Designing a nanobody against a Flavobacterium tetratricopeptide repeat protein

A tryptophan on a helix, with tyrosines nearby, is the landmark of this binding site. The target is a tetratricopeptide repeat protein from Flavobacterium sp. LM5, possibly just one domain of it, and the binder is a 116-residue nanobody. The structures here are computed, so read every effect on binding as a prediction.

Target sequence: MIQKLKYLLLLFFANSFLLFSATQSIDSISIYQEWSNYNTKINNYSKSVHFAKKALKYSQLSKNIEAQIEQNFLVGKLYFDLKNFTEASAYFEQSLQLSLGKASDLEK

Starting nanobody: EVQLQASGGGLVQAGGSLRLSCAASRSLTSFAAAGWYRQAPGKQRELVASIAIDGDTYYPDSVKGRFAISRDNAENTVYLQMNSLKPEDTAVYYCNTKKTASDQFWGQGTQVTVSS

The two are predicted to dock like this:
Amino acid sequence: MIQKLKYLLLLFFANSFLLFSATQSIDSISIYQEWSNYNTKINNYSKSVHFAKKALKYSQLSKNIEAQIEQNFLVGKLYFDLKNFTEASAYFEQSLQLSLGKASDLEK
Amino acid sequence: EVQLQASGGGLVQAGGSLRLSCAASRSLTSFAAAGWYRQAPGKQRELVASIAIDGDTYYPDSVKGRFAISRDNAENTVYLQMNSLKPEDTAVYYCNTKKTASDQFWGQGTQVTVSS
Repeated sequence: MIQKLKYLLLLFFANSFLLFSATQSIDSISIYQEWSNYNTKINNYSKSVHFAKKALKYSQLSKNIEAQIEQNFLVGKLYFDLKNFTEASAYFEQSLQLSLGKASDLEK
Repeated sequence: EVQLQASGGGLVQAGGSLRLSCAASRSLTSFAAAGWYRQAPGKQRELVASIAIDGDTYYPDSVKGRFAISRDNAENTVYLQMNSLKPEDTAVYYCNTKKTASDQFWGQGTQVTVSS
């Protein structure tokens, strides 16, 4: 119980610090998220998934772990909304694994 | 922050073409994307075309295949080539630039009128 709360607090603090540092640069990831969202609103799920995965790809290329955690979660949520639970679970698990690795590094 | 000046609008017959220009006061490489939006009377502003800093483009289905966005970084200018124009394309066209999806800057509009 206390250890889980400690991990959650570390994630919130680390997320806030990384988000503050990232707000001073351009963000192509958010552009591809916007294009994915446009397609979700018009029910074009093929393009919505396509652009969501592009946003994820650029988060991986940037080697920004915080962005990768977020983008894996958002791709997972999109598949969950589409009722593709096999794919949703895979992306949620990847987001979780990245989160646990980051928290372990901070405790070192 | 950035000044954007759109030009090239006017009156054109259906089936015709126009090329819009949007000159930026700063380098376009300072932004993650640039785009064109339009607003017809009584309607909400809608995306027409967007170009990401990596050169990737996006068009809604209503203009796909008819409109082309491009960017000239040496001239700090974004273009919208509009072909096969329809009366439904009549609107005020706005350009913008974005550092993020929510951090964006707008130019003034240029009127495009397509007569039947």

Numbering runs sequentially along each chain and follows no antibody scheme. At the start, the nanobody's CDR2 loop lies against target Trp35, Tyr32, Tyr38 and Lys54, while CDR1 and CDR3 meet target Asp27, Ser30, Ile31 and Glu34. Each step mutates the parent, meaning the best design so far.

1. S50A/T100S: predicted binding improves over the parent. Binder position 50, in CDR2, packs against target Trp35 as either serine or alanine, and position 100, in CDR3, stays against target Asp27. Binder Asp56 loses its touch on Trp35. Alanine may suit an aromatic face better than a hydroxyl does, but the contacts do not explain the gain, and neither mutation can take the credit alone. Both are carried forward.

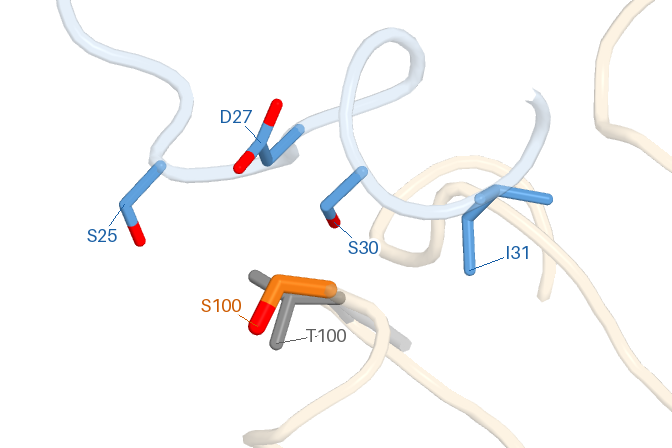
T100S beside target Ser25, Asp27, Ser30 and Ile31, with the old side chain in gray, the new one in orange and target residues in blue. Throughout, dashed lines are the polar contacts of just the one model drawn; the text goes by what most predictions agree on, which may be fewer bonds.

2. Let's talk about F31M/K98A. The pair is predicted to hurt binding badly. In the parent, Phe31 of CDR1 only grazes target Ile26, whereas Lys98 of CDR3 lies along target Ile31 and forms a salt bridge with target Glu34. The variant has no reliable modelled placement. Losing the salt bridge is a plausible cause, though the phenylalanine may also support its own loop. The parent stays.

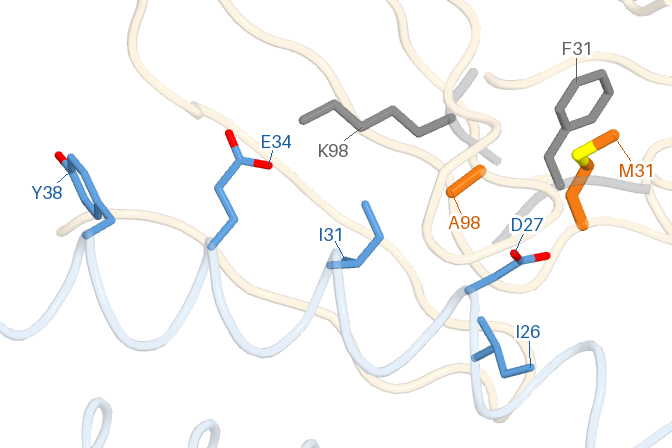
K98A and F31M with target Ile26, Asp27, Ile31, Glu34 and Tyr38.

3. The A32S variant's predicted affinity sinks far below the parent's. Binder Ala32, in CDR1, sits lightly against target Ile26, Asp27, Ser28 and Ile31. Serine adds a hydrogen bond to the Asp27 backbone and packs on Ile31, so the contacts alone do not explain the loss. Perhaps the bond fails to repay the cost of taking a hydroxyl out of water. We keep alanine.

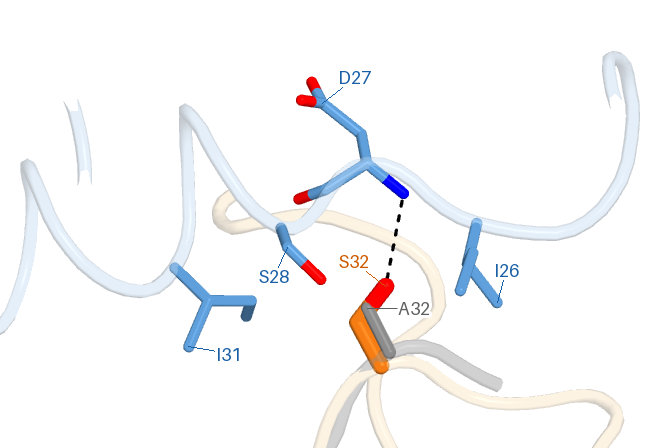
A32S among target Ile26, Asp27, Ser28 and Ile31.

4. Y58L/K98Y: modelled binding deteriorates versus the parent. In CDR2, leucine keeps the binder tyrosine's packing on target Trp35 and Tyr38 but lets go of target Phe51, which binder Asp56 now touches. In CDR3, Tyr98 packs on target Ile31 and Glu34 and hydrogen-bonds to Ser30 and Glu34, but it cannot make a salt bridge. Binder Ala101 also loses its hold on those last two residues. This step cannot divide the cost between the mutations, and the pair is dropped.

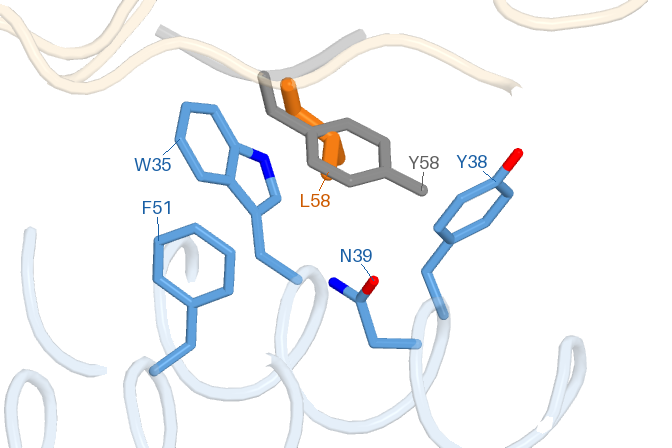
Y58L with target Trp35, Tyr38, Asn39 and Phe51.

5. Consider A52Y. It is expected to weaken binding severely. Binder Ala52, in CDR2, packs against the rings of target Tyr32 and Trp35, and with tyrosine here no dependable complex emerges. The likely reason is space: where a methyl group already reaches both rings, a much larger side chain has nowhere to go. The parent is unchanged.

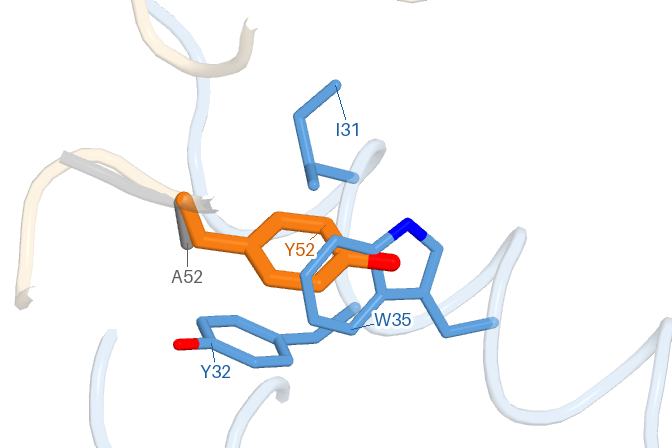
A52Y, laid onto the earlier design's pose, with target Ile31, Tyr32 and Trp35.

6. The A32R variant's computed affinity falls far below the parent's. The alanine's light contact with target Ile26, Asp27, Ser28 and Ile31 gives way to a complex that cannot be modelled with confidence. Arginine could in principle pair with Asp27, but such a long side chain probably does not fit where CDR1 comes this close. It is not kept.

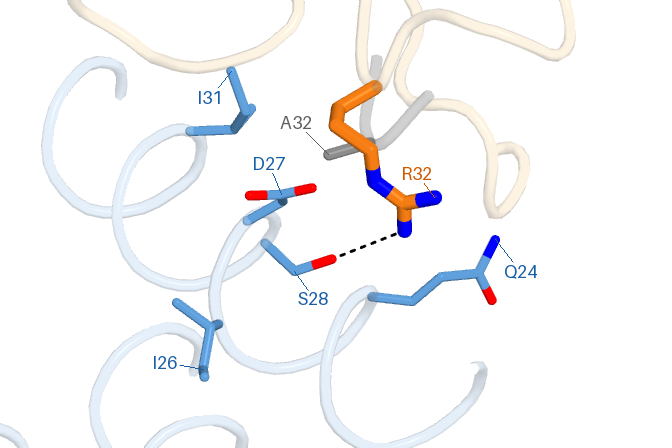
A32R near target Gln24, Ile26, Asp27, Ser28 and Ile31.

7. A32G: predicted binding drops sharply from the parent. Glycine merely brushes target Ile26 and Ile31, and contacts shift well beyond CDR1. Binder Ala33 gains target Trp35, binder Asp56 trades packing on target Tyr32 for a hydrogen bond to His50, and binder Tyr58 leaves Trp35 and touches target Lys47. Since smaller, more polar and larger residues all fare poorly, we can infer that alanine's methyl group helps seat the loop. Ala32 remains.

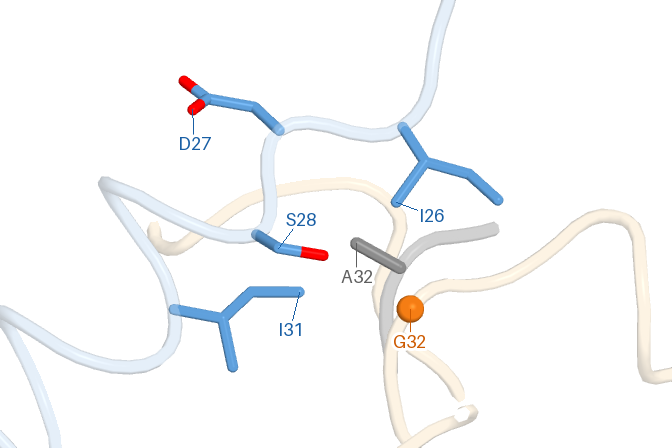
A32G with target Ile26, Asp27, Ser28 and Ile31.

8. Let's turn to S100G. It is predicted to harm binding greatly. Binder Ser100 packs against target Asp27, while glycine makes only glancing contact with Asp27, Ser30 and Ile31. Neighbouring binder Lys99 loses its backbone-to-backbone hydrogen bond with Asp27. In CDR1, Thr29 gains a backbone hydrogen bond to target Gln24 and Ala32 packs on Asp27, evidently without making up the difference. Glycine may leave CDR3 too flexible, and serine stays.

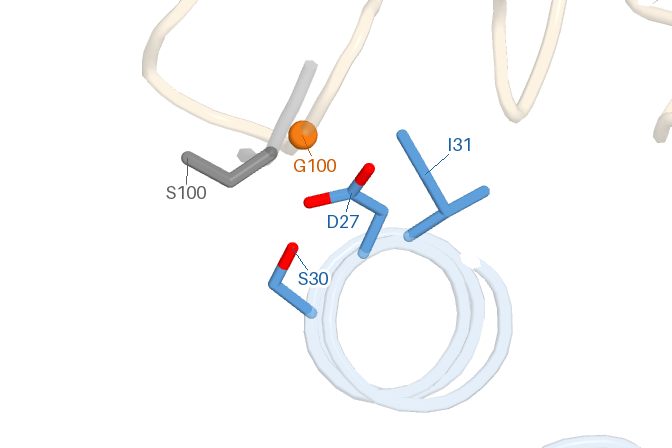
S100G beside target Asp27, Ser30 and Ile31.

9. The T29Y variant's predicted affinity stays about level with the parent's. Neither threonine nor tyrosine at this CDR1 position keeps up any contact with the target. A large aromatic side chain can presumably be tolerated, and yet add nothing, when it has no partner. We continue with Thr29.

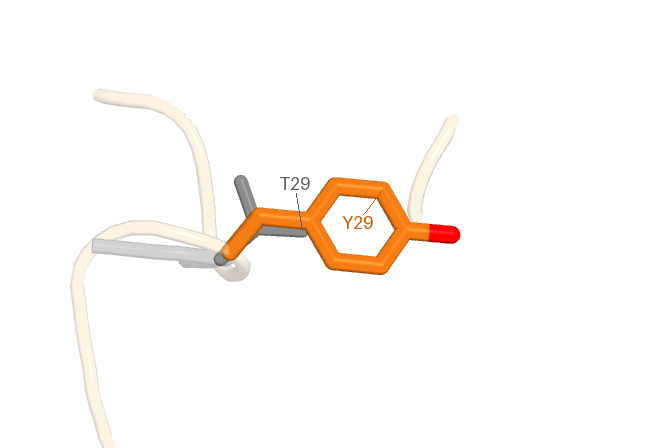
T29Y, with no target residue close enough to be drawn.

10. D56E: computed binding improves over the parent. Binder Asp56, in CDR2, packs on target Tyr32 and forms a salt bridge with target Lys54. Glutamate keeps both, extends the packing to target Trp35, His50 and Phe51, and hydrogen-bonds to His50. Binder Asp54 also comes to rest against Tyr32. The extra methylene seems to let the same charge reach further while offering more surface to the rings. This variant becomes the parent.

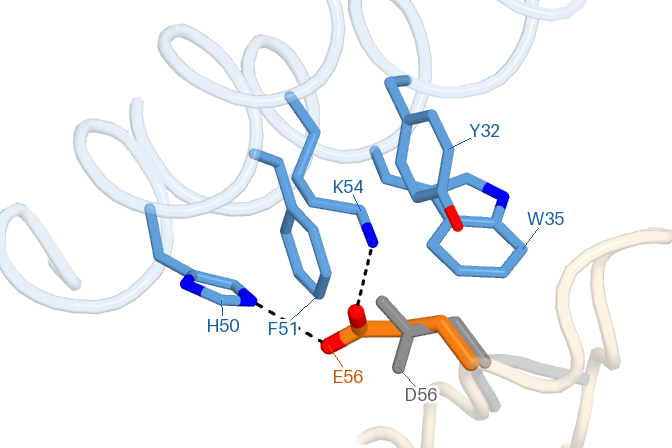
D56E with target Tyr32, Trp35, His50, Phe51 and Lys54.

11. Now take D54L/S100N. The pair is expected to hurt binding heavily. Binder Asp54, in CDR2, hydrogen-bonds to target Tyr32 and Tyr58, packs on Tyr32 and pairs with target Lys54. Leucine only packs on target Tyr58, while Asn100 stays against target Asp27 as serine does. Binder Ala52 loses target Trp35, and binder Glu56 loses target Tyr32 and Phe51. New links form from binder Tyr58 to target Asn39 and from binder Asp61 to target Lys47. The vanished polar network is the likelier culprit, but asparagine may contribute. Neither mutation is kept.

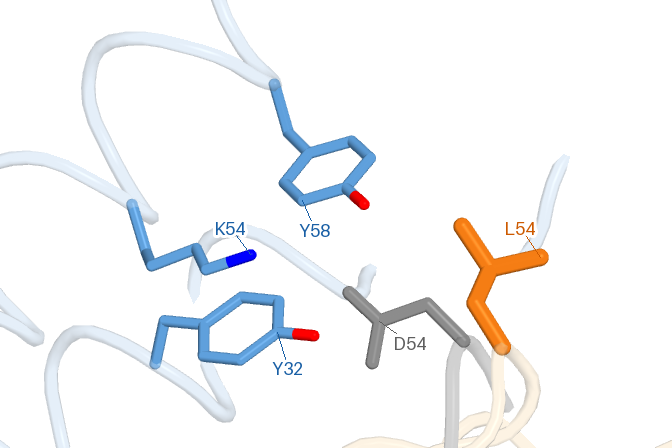
D54L with target Tyr32, Lys54 and Tyr58.

12. The A32M/A50V variant's modelled affinity lands far below the parent's. In this parent, binder Ala32 packs on target Ile31 and binder Ala50 on target Trp35. With both enlarged, the nanobody finds no convincing position on the target. Crowding would fit the earlier results at position 32, so we cannot tell whether valine alone would be tolerated at 50. Both alanines stay.

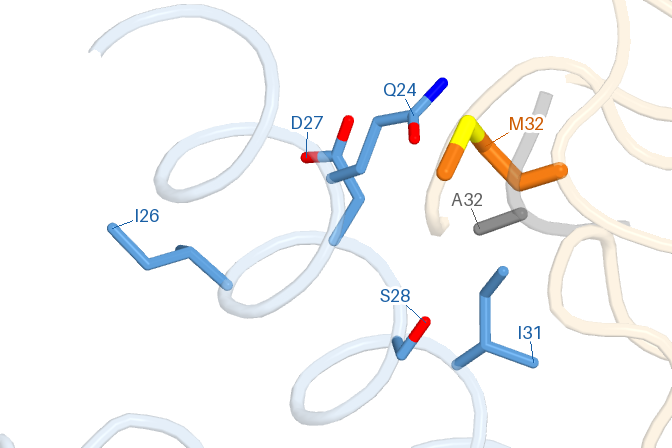
A32M near target Gln24, Ile26, Asp27, Ser28 and Ile31.

13. Y58L: predicted binding improves over the parent. Binder Tyr58 touches target Trp35, Tyr38, Asn39 and Phe51, whereas leucine keeps only Trp35 and Tyr38. The shorter contact list does not explain the gain, though a compact hydrophobic side chain may fit those rings more comfortably. The result points to K98Y as the liability in step 4, with the caution that Glu56 was absent then. Leu58 is carried forward.

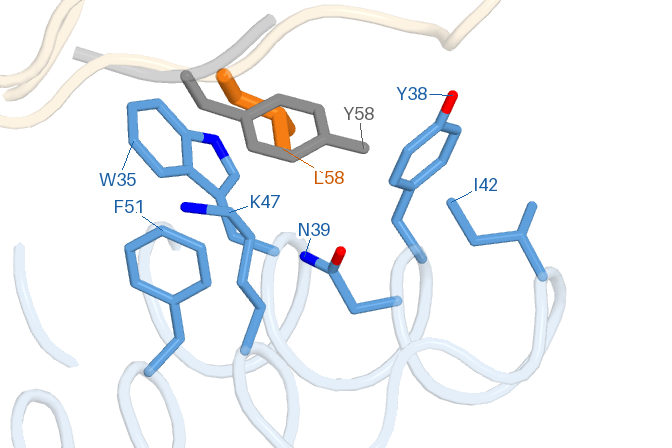
Y58L with target Trp35, Tyr38, Asn39, Ile42, Lys47 and Phe51.

14. Let's look at D54F. It is predicted to hurt binding. Phenylalanine packs on target Tyr58 but gives up the aspartate's hydrogen bonds to target Tyr32 and Tyr58, its packing on Tyr32 and its salt bridge with target Lys54. Binder Glu56 also stops packing on target His50. This single mutation suggests that tyrosine hydroxyls and a lysine are better served by a carboxylate than by another ring. Asp54 is retained.

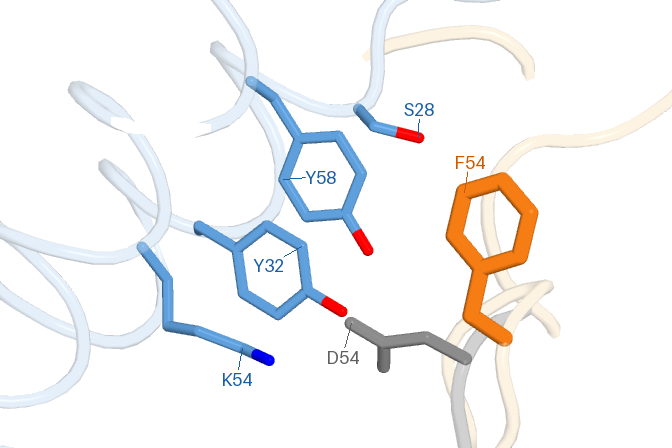
D54F with target Ser28, Tyr32, Lys54 and Tyr58.

15. The D54G/A101P variant's expected affinity sinks far below the parent's. No trustworthy pose is found. Glycine removes the carboxylate that binder Asp54 presents to target Tyr32, Lys54 and Tyr58. In CDR3, Ala101 packs on target Ser30 and Glu34 and hydrogen-bonds to Ser30 through its backbone, an arrangement that proline, rigid and lacking an amide hydrogen, could disrupt. Either mutation might account for the loss, and the parent stands.

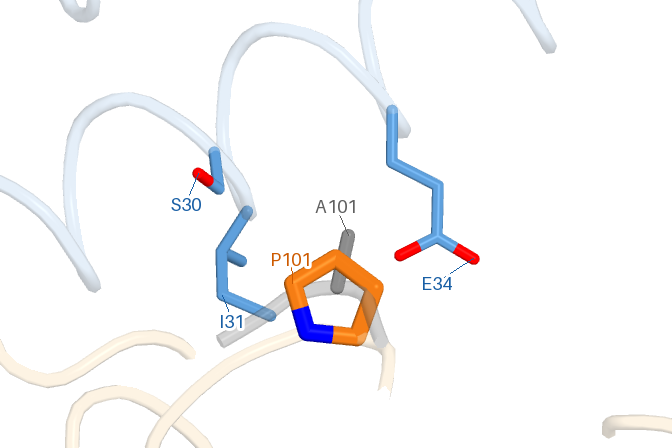
A101P beside target Ser30, Ile31 and Glu34.

16. K98V: computed binding deteriorates versus the parent. Valine still packs on target Ile31, but the salt bridge to target Glu34 is gone, and binder Ala33 loses its own contact with Ile31. Every replacement tried at position 98 removes the positive charge, and this one does so with no accompanying mutation. Hydrophobic packing alone is apparently not enough, so lysine stays.

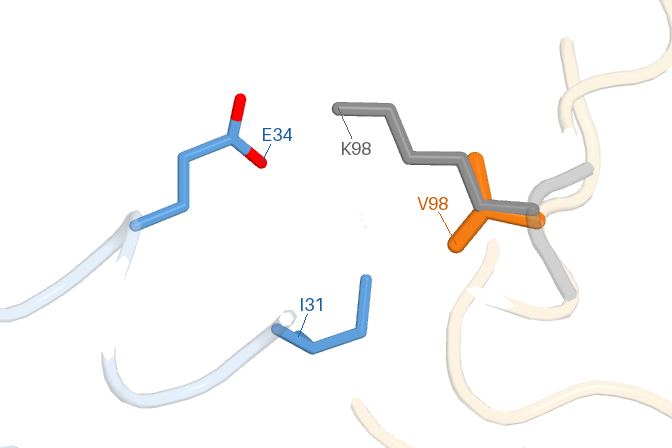
K98V with target Ile31 and Glu34.

The best design overall comes from step 13 and carries S50A/D56E/Y58L/T100S. Its predicted binding is far better than that of the starting nanobody, and its interface is modelled with confidence.

Final nanobody: EVQLQASGGGLVQAGGSLRLSCAASRSLTSFAAAGWYRQAPGKQRELVAAIAIDGETLYPDSVKGRFAISRDNAENTVYLQMNSLKPEDTAVYYCNTKKSASDQFWGQGTQVTVSS

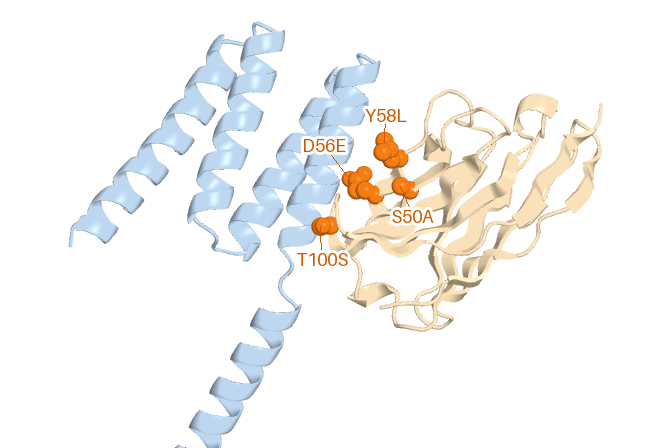
The whole final complex, with the target in pale blue, the binder in pale orange and the side chains that differ from the start as orange spheres.

What does this target want from a binder? Around target Trp35, the predictions favor compact nonpolar side chains in CDR2: alanines at 50 and 52, and leucine at 58, which also covers target Tyr38. Alanine at 50 enters only alongside serine at 100, so its own contribution is uncertain.

Beside that patch, they favor matched charges. Binder Asp54 serves target Tyr32, Lys54 and Tyr58, binder Glu56 reaches target His50 and Phe51 while also pairing with Lys54, and binder Lys98 crosses target Ile31 to meet Glu34. Along target Asp27, Ser30 and Ile31, the favored design keeps small residues: Ala32, Ala33, Ser100 and Ala101.

The predictions argue against bulk at 52, any of the tested departures from alanine at 32, glycine at 100, and trading the charge at 54 or 98 for hydrophobic surface. Enlarging position 29, which has no steady partner on the target, brings no predicted benefit.